# Fitting a nanobody to ribosomal protein bL25

The surface this nanobody covers on bacterial ribosomal protein bL25 is a patch of beta strands, edged by loops and a bit of helix. It offers a mixture of hydrophobic side chains, charged groups and exposed backbone.

Target sequence: MSYELIAAKRVDLGTGASRRLRRAGKLPAVVYGAGKDAVSLELDHNTLYHAVKHADFHTSVLELVIDGQKEQVKVAAFQMHPYKQQVLHIDFARV

Starting nanobody: EVQLVESGGGVVQPGGSLRLSCVASRIILSMSVTAWYRQTPGNQRDWLATIATFGALDYADSVKGRFTVSRDNAKNTVYLQMNSLRPEDTALYYCRDHRYDYWGQGTLVTVSS

This is the structural model for those sequences.
Amino acid sequence: MSYELIAAKRVDLGTGASRRLRRAGKLPAVVYGAGKDAVSLELDHNTLYHAVKHADFHTSVLELVIDGQKEQVKVAAFQMHPYKQQVLHIDFARV
Amino acid sequence: EVQLVESGGGVVQPGGSLRLSCVASRIILSMSVTAWYRQTPGNQRDWLATIATFGALDYADSVKGRFTVSRDNAKNTVYLQMNSLRPEDTALYYCRDHRYDYWGQGTLVTVSS
């Protein structure tokens, strides 16, 4: 399968930003690697939650669209809530 | 609340070395993505290095080979070892946590003869 994920750079900072993000239906993410700056992101939670259920999502090169700019990435790490159907955060590594 | 505190800055001669520390409270750095930046007056912050959740390291070309990032999980501290320092490395150095989007207040490094 081919995966495209829409992300935006995060601008909300400080204490409580992650909680506000989750109440808006978003989840925190980060992209790093390939000798470039680490960038803090937000993505739609439900879109990502359904994508992570597919085994090939975790092994595929993904198209990450950040404010209209495409990057090729792979999943580097993610954390699920231990008993809620919730992705807590996800890391992407640039390929 | 989350706090990042940089330390270890100071005045050093060209060719010298310094080790900077970034100590965190209320978050665990081994479960986060931490990056080092520096800023000179009138310029934007420059990315230097990243240590990722599982310890993967990445460096800007300008410091590769001279700077090394490490993490001491027992002390909840990320380090920046700076070797072969040059006058152009003079800057205010910051650490940043990308999980909670928090910056430290910075530590000043001056490389001058």
């Amino acid at each position: 399968m081919s995966y495209e994920l829409i992300a935006a750079k995060r601008v909300d900072l400080g204490t409580g930003a992650s909680r506000r993000l989750r109440r808006a239906g978003k989840l925190p993410a980060v992209v790093y690697g390939a000798g470039k700056d680490a960038v803090s992101l937000e993505l739609d939670h439900n879109t990502l939650y359904h994508a992570v259920k597919h085994a090939d999502f975790h092994t595929s090169v993904l198209e990450l669209v950040i404010d209209g700019q495409k990057e090729q990435v792979k999943v580097a790490a993610f954390q699920m809530h231990p008993y809620k159907q919730q992705v807590l955060h996800i890391d992407f590594a640039r390929v | 609340e989350v706090q990042l505190v940089e330390s270890g800055g100071g005045v050093v001669q060209p060719g010298g070395s310094l080790r900077l520390s970034c100590v965190a409270s209320r978050i665990i750095l081994s479960m986060s993505v931490t990056a080092w930046y520096r800023q000179t007056p009138g310029n934007q912050r420059d990315w230097l290095a990243t240590i990722a959740t599982f310890g993967a390291l990445d460096y800007a070309d300008s410091v590769k080979g001279r700077f090394t990032v490490s993490r001491d999980n027992a002390k909840n501290t990320v380090y920046l070892q700076m070797n072969s320092l040059r006058p152009e490395d003079t800057a205010l150095y910051y650490c940043r946590d990308h999980r909670y989007d928090y910056w430290g207040q910075g530590t000043l490094v001056t490389v001058s003869s």

Residues are numbered sequentially along each chain, without an antibody numbering scheme. Every structure and binding effect here is predicted by computer rather than measured.

At the start, the binder's CDR3 loop reaches target R10, S40, H89 and D91. CDR1 and CDR2 meet target Y32, while framework residues Y37 and W47 lie against the target loop around D37. In each round, a script makes swaps in the working design, the best one so far.

## Round 1: D101G

D101G against the working design is a predicted tie. The CDR3 aspartate forms a salt bridge with target R10 and a hydrogen bond with S40. Glycine gives up both, and binder H98 loses its backbone bond to R10. In exchange, binder Y100 bonds backbone to backbone with target G14 and rests against T15, which may balance the losses. The swap is not kept.

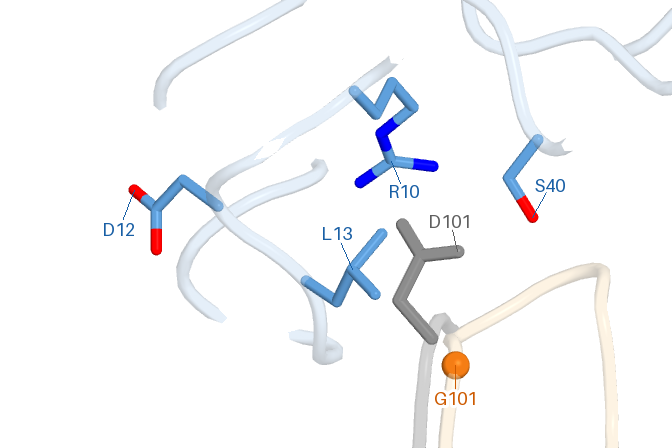
D101G near target R10, D12, L13 and S40, with the old side chain gray, the new one orange and target residues blue. The close-ups each come from a single predicted structure, whose polar contacts are dashed; a bond that most other predictions lack is treated as absent in the text.

## Round 2: A52G, A56R and R99Y

With these swaps in place, the binder is predicted to outbind the working design. In CDR3, arginine 99 pairs with target D91 and touches H89. Tyrosine trades that salt bridge for a broader fit, laying its ring against target P28, A29, V30 and H89 and hydrogen bonding to D91 and the I90 backbone. Its own backbone bonds to target R10 and S18.

In CDR2, G52 mostly lets go of target Y32, but binder T50 now meets that ring, and R56 reaches both Y32 and A93. Binder D101 loses its salt bridge with target R10. The tyrosine looks important, though the credit can't be divided. All three swaps carry forward.

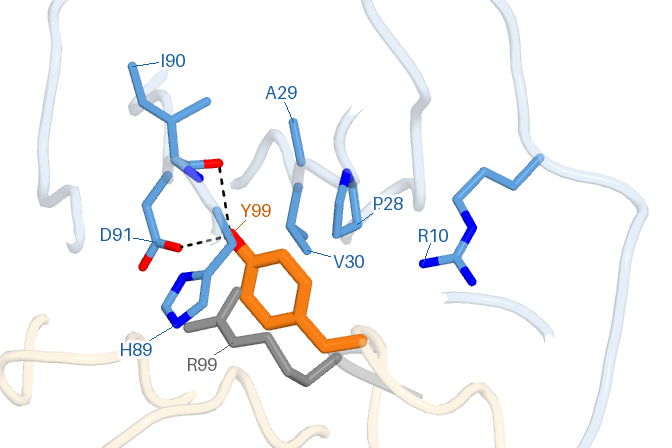
R99Y with target R10, P28, A29, V30, H89, I90 and D91.

## Round 3: T50I, G52M and Y100S

This variant is predicted to perform far worse than the working design, and no reliable model of the complex emerges. Binder T50 and G52 both sit by target Y32, so enlarging them together may crowd it. Y100, in CDR3, only grazes target G14 beforehand. The swaps are dropped.

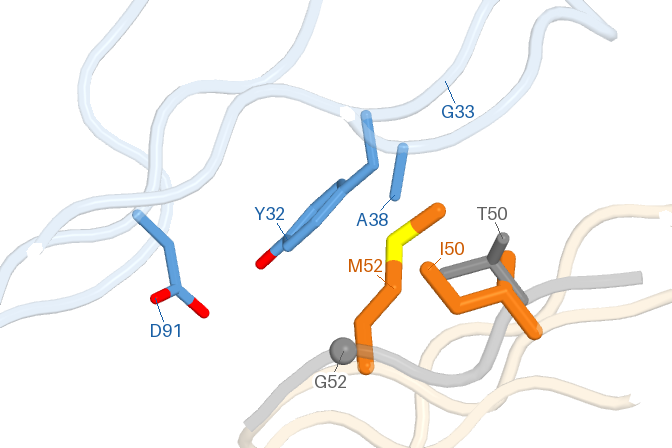
T50I and G52M with target Y32, G33, A38 and D91.

## Round 4: M31L, G52A and D101G

Judged against the working design, these swaps diminish predicted binding. Restoring alanine 52 recovers its contact with target Y32, but binder T50 loses that ring, R56 loses target A93, and T53 loses its backbone bond to target D91. Even a methyl group may displace CDR2 here, although L31 and G101, both only lightly in contact, could contribute. None is kept.

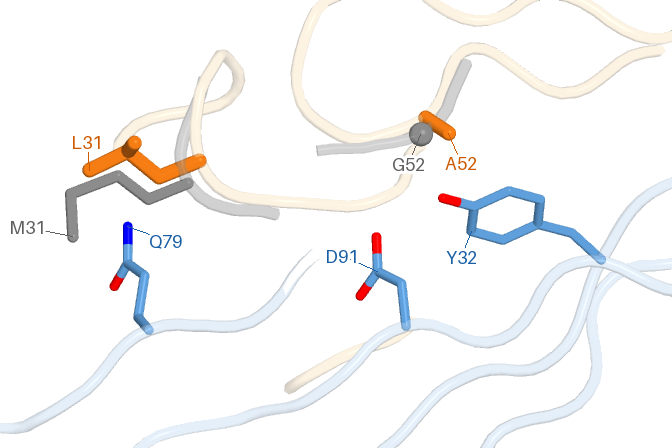
G52A and M31L with target Y32, Q79 and D91.

## Round 5: M31A, Y99Q and Y102N

These swaps make predicted binding weaker. Glutamine 99 keeps the backbone bonds and the contact with target H89, but leaves P28, A29 and V30 and makes no bond to I90 or D91. Asparagine 102 merely brushes target G14 and T15, where tyrosine sits snugly and hydrogen bonds. Losing both rings probably outweighs the new backbone bond from binder A31 to target Q79, and the working design stays.

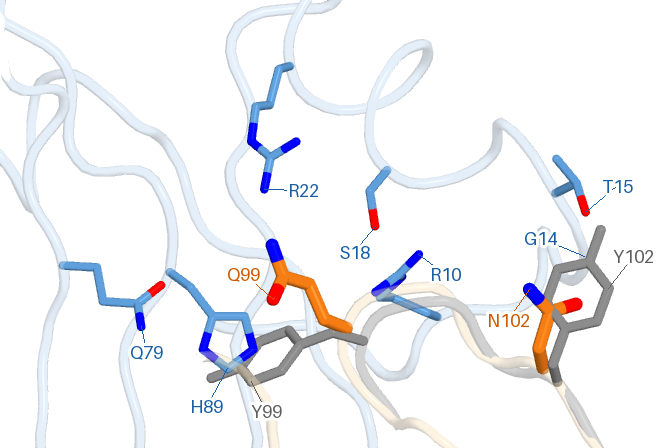
Y99Q and Y102N with target R10, G14, T15, S18, Q79 and H89.

## Round 6: V33P, Y100F and Y102F

The predicted effect is a large reduction in binding, with no dependable placement of the binder. Valine 33 in CDR1 normally nestles against target V30 and Y32, and proline may distort the backbone there. The phenylalanines each remove a hydroxyl from CDR3, but the causes can't be separated. All are discarded.

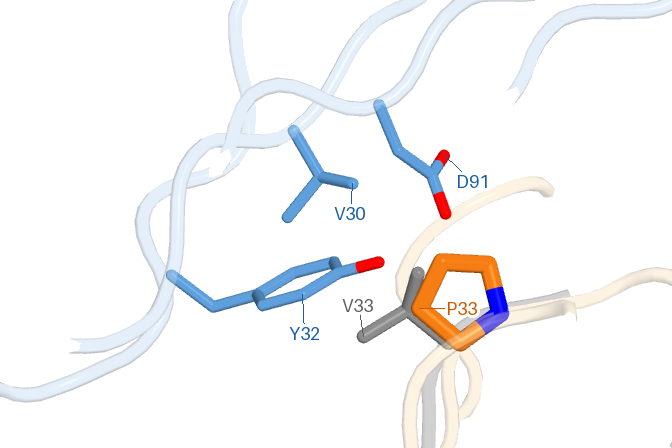
V33P with target V30, Y32 and D91.

## Round 7: Y100D

For Y100D against the working design, the predicted advantage goes to the working design. Tyrosine only skims target G14, whereas aspartate hydrogen bonds to S18, and binder Y99 gains a bond to target H89. These contacts don't explain the decline, though a charge can cost more to pull out of water than a hydrogen bond repays. Tyrosine stays.

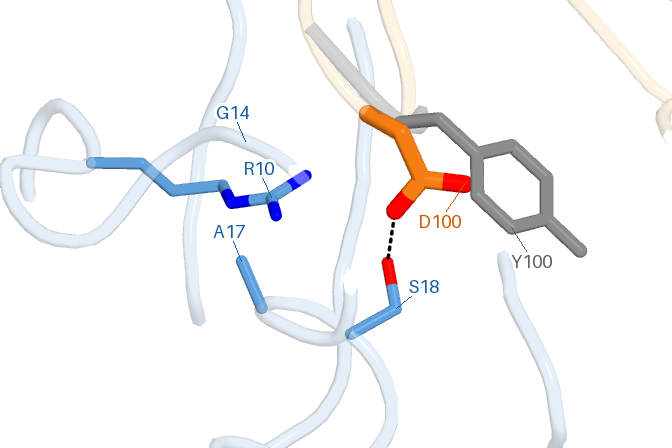
Y100D with target R10, G14, A17 and S18.

## Round 8: D58Y, Y99Q and Y102S

With this trio in place, the binder is expected to underperform the working design badly, and its position is uncertain. Both CDR3 rings go, as in round 5. So does the CDR2 aspartate that hydrogen bonds to the backbone of target A34 and G35. That plausibly removes too many anchors at once, and nothing carries forward.

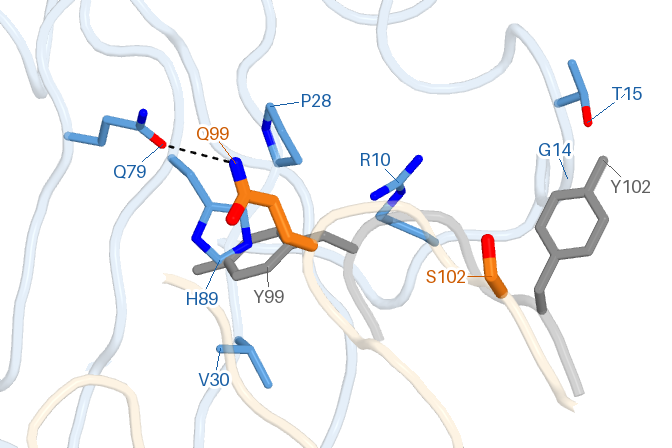
Y99Q and Y102S with target R10, G14, T15, P28, V30 and H89.

## Round 9: V33P, D101S and Y102I

The modelled variant performs far worse than the working design. Proline 33 holds target V30 but loses Y32, isoleucine 102 holds G14 but loses T15, and serine 101 makes only glancing contacts. Despite small gains elsewhere, binder D58 loses its bond to target A34, and binder Y99 slips from target P28 and I90. The loosening seems to spread beyond the swapped sites. The set is dropped.

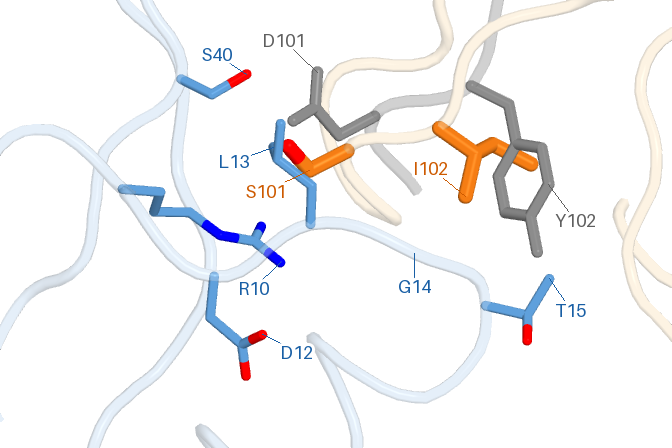
Y102I and D101S with target R10, L13, G14, T15 and S40.

## Round 10: T53K, D58Y and Y59W

Relative to the working design, these CDR2 swaps sharply diminish predicted binding and leave no trustworthy pose. Binder T53 hydrogen bonds to target D91, D58 grips the glycine-rich loop at G33 to G35, and Y59 just brushes G35. Lysine might seem a natural partner for D91, but bulkier residues may not fit where short polar ones bond. None is kept.

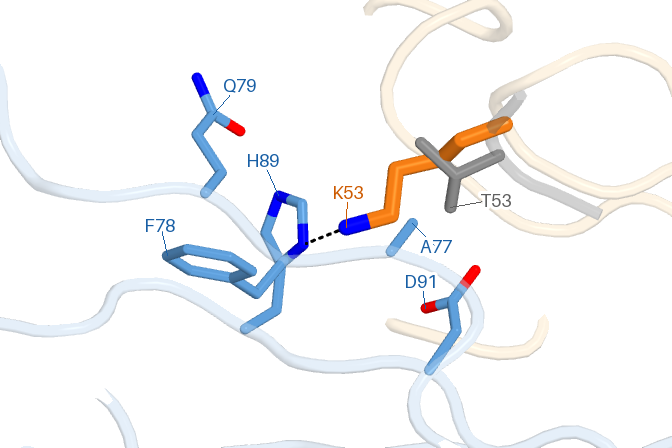
T53K with target A77, F78, Q79, H89 and D91.

## Round 11: V33L, H98M and Y99T

These swaps make predicted binding much weaker, with no credible complex to inspect. All three original residues touch target V30, so the change probably disrupts a shared hydrophobic cluster. It also removes the histidine that bonds to target S40 and the tyrosine that bonds to D91. The working design stands.

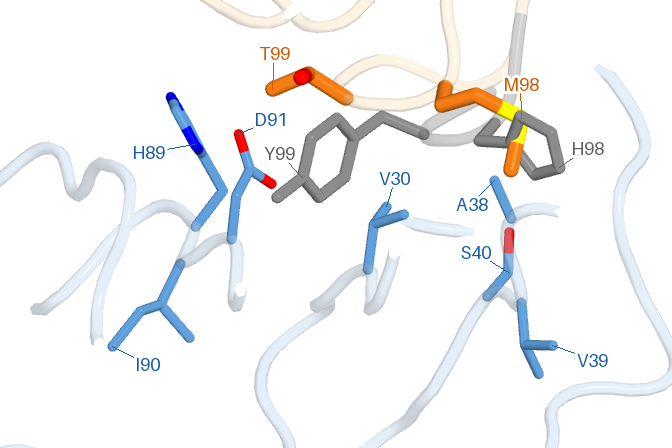
Y99T and H98M with target V30, A38, S40, H89, I90 and D91.

## Round 12: D101G

The predicted effect of D101G on the working design is an improvement. As in round 1, glycine hardly touches target L13, and binder Y100 gains a backbone bond to target G14, perhaps because the loop bends more freely. This time the aspartate has no salt bridge to surrender, only a contact with L13. The same gain apparently comes at a lower price, and G101 is kept.

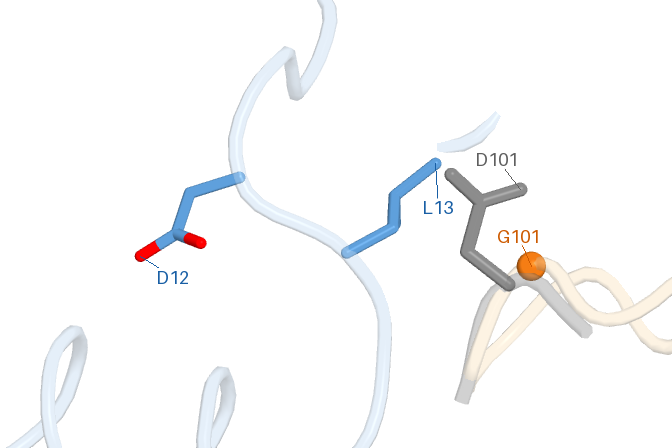
D101G with target D12 and L13.

## Round 13: D58E, Y99I and G101I

Against the working design, this trio comes off worse in predicted binding. Glutamate 58 keeps the charge but misses the backbone of target A34 and G35, suggesting that length matters. Isoleucine 99 still covers target P28, V30 and H89 but lacks the hydroxyl to bond with I90 and D91. Isoleucine 101 meets target R10 and S40, while binder Y100 loses its bond to G14. The swaps are set aside.

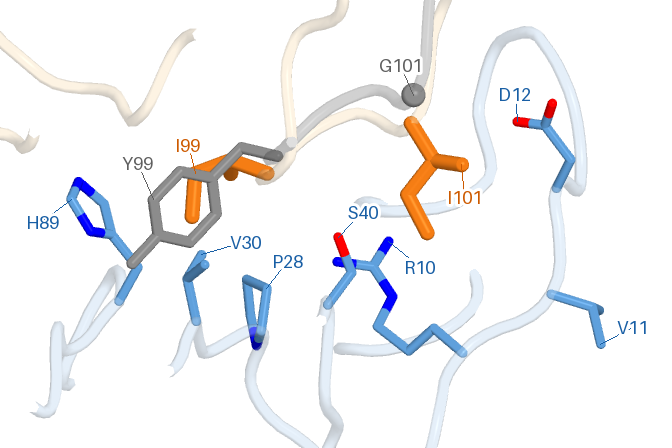
Y99I and G101I with target R10, P28, V30, S40 and H89.

## Round 14: F54Y, Y99W and Y100M

With these in place, the binder is predicted to fall far short of the working design. Tyrosine 54 adds a bond to the target F78 backbone, and methionine 100 adds contact with T15. Tryptophan 99, however, keeps only target H89 and the backbone bond to R10. Its larger ring probably can't enter the space that tyrosine fills. None carries forward.

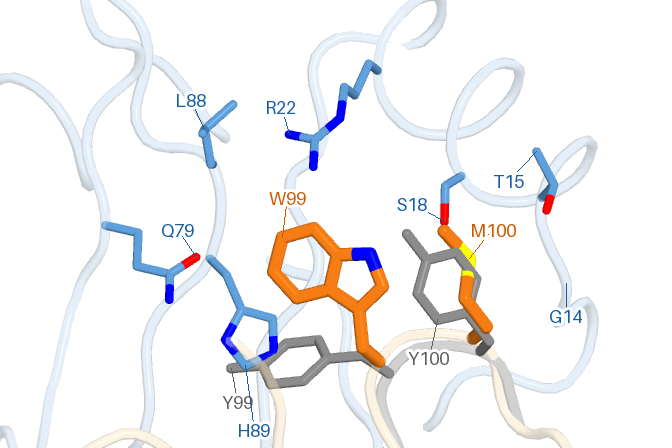
Y99W and Y100M with target G14, T15, S18, Q79 and H89.

## Round 15: I28N, S30D and F54L

This variant is predicted to perform better than the working design. Binder positions 28 and 30, in CDR1, make no lasting target contact before or after, and leucine 54 rests against target A77 just as phenylalanine does. The contacts don't account for the gain, though a more polar CDR1 may suit its exposure to water. All three are kept.

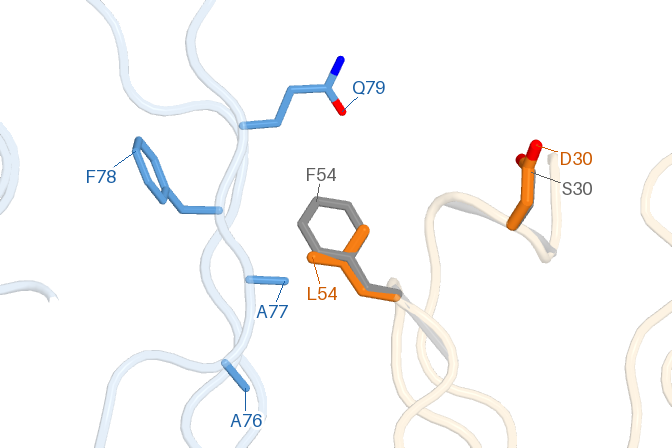
F54L and S30D with target A76, A77, F78 and Q79.

## Round 16: H98V

Judged against the working design, H98V leaves predicted binding about the same. Valine loses histidine's side-chain bond to target S40 but keeps the backbone bond and fits against V30, A38 and S40. The side-chain bond therefore seems dispensable. Histidine stays.

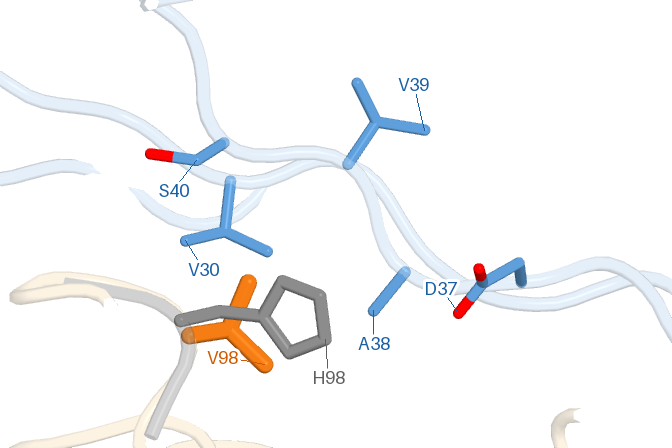
H98V with target V30, D37, A38, V39 and S40.

## Round 17: T50I, L54K and D58V

These swaps weaken predicted binding. Isoleucine 50 extends its contacts from target Y32 to D37 and A38, and lysine 54 still lies against A77. Valine 58 touches target G33 but cannot hydrogen bond to A34 and G35. That loss, echoing round 13, is a likely cause. The set is dropped.

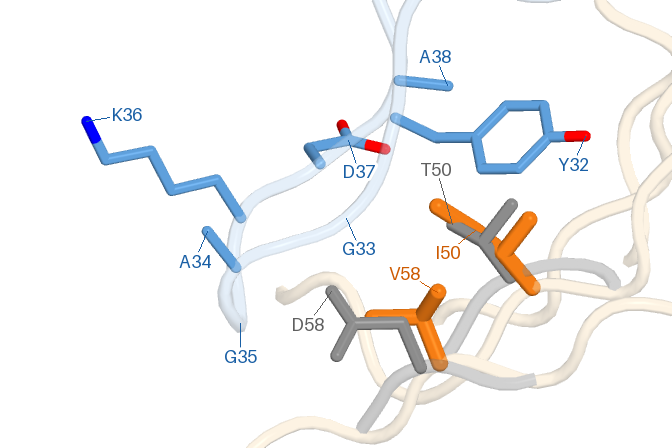
D58V and T50I with target Y32, G33, A34, G35, D37 and A38.

## Round 18: V33L, T50V and Y99N

The effect on predicted binding is a large reduction. Leucine 33 and valine 50 retain their predecessors' contacts, but asparagine 99 keeps only its backbone bond to target R10. Vacating the space between target P28, V30 and H89 is the likeliest explanation. The working design is unchanged.

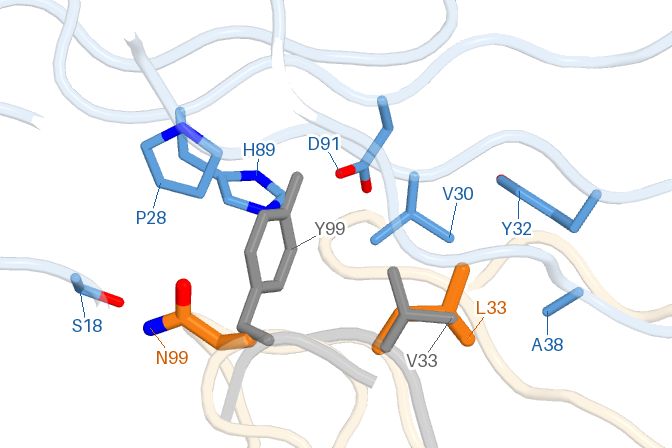
Y99N and V33L with target P28, V30, Y32, H89 and D91.

## Round 19: H98V, Y100D and Y102F

For these swaps against the working design, the predicted advantage goes to the variant. Aspartate 100 keeps the backbone bond to target G14, bonds to S18 and forms a salt bridge with R10. Valine 98 stays against target V30 and A38, while phenylalanine 102 gives up a hydrogen bond but covers G14 and T15. Binder Y99 gains bonds to target S40 and H89.

Y100D alone fared worse in round 7, where it made no salt bridge. The neighboring G101 may now let it reach target R10, though the accompanying swaps could also be responsible. All three are kept.

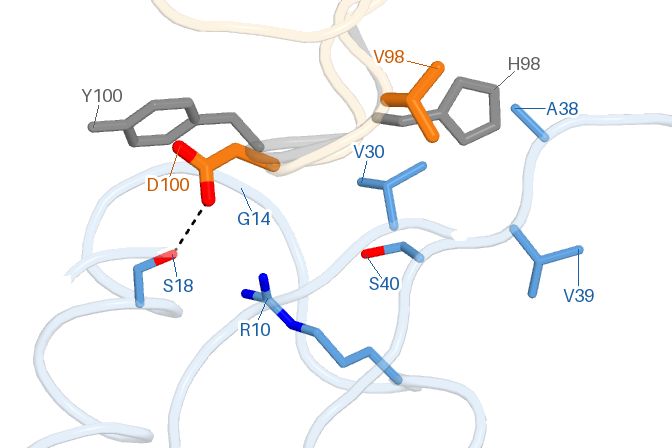
H98V and Y100D with target R10, G14, S18, V30, A38 and S40.

## The finished design

Round 19 gives the best design overall, carrying I28N, S30D, A52G, F54L, A56R, H98V, R99Y, Y100D, D101G and Y102F. It is predicted to bind far better than the starting nanobody, with a confidently modelled interface.

Final sequence: EVQLVESGGGVVQPGGSLRLSCVASRINLDMSVTAWYRQTPGNQRDWLATIGTLGRLDYADSVKGRFTVSRDNAKNTVYLQMNSLRPEDTALYYCRDVYDGFWGQGTLVTVSS

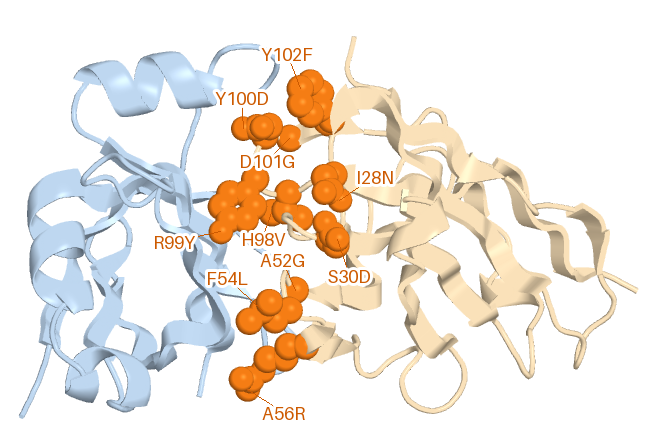
The final complex, with the target pale blue, the binder pale orange and the changed side chains as orange spheres.

## What this target wants

Above all, the predictions favor tyrosine at binder position 99, with its ring against target P28, V30 and H89 and its hydroxyl available to I90 and D91. Every variant replacing it fared worse, though always alongside other swaps. Around it, they favor valine or histidine at 98, glycine at 101 and an aromatic ring at 102 over target G14 and T15. Aspartate at 100 is favored only in a setting where it reaches target R10.

Elsewhere, the favored binder surrounds target Y32 with V33, T50 and R56, leaving room with G52. Short polar side chains do the hydrogen bonding: T53 to target D91, and D58 to the backbone of target A34 and G35. Binder L54 covers target A77, while framework Y37 and W47 hold the target loop around D37.

The predictions argue against proline at binder position 33, added bulk at 52, and replacing D58 or Y99, even with a residue of the same charge or a bigger ring. They also warn against judging a swap out of context, since D101G and Y100D each fare differently once their neighbors change.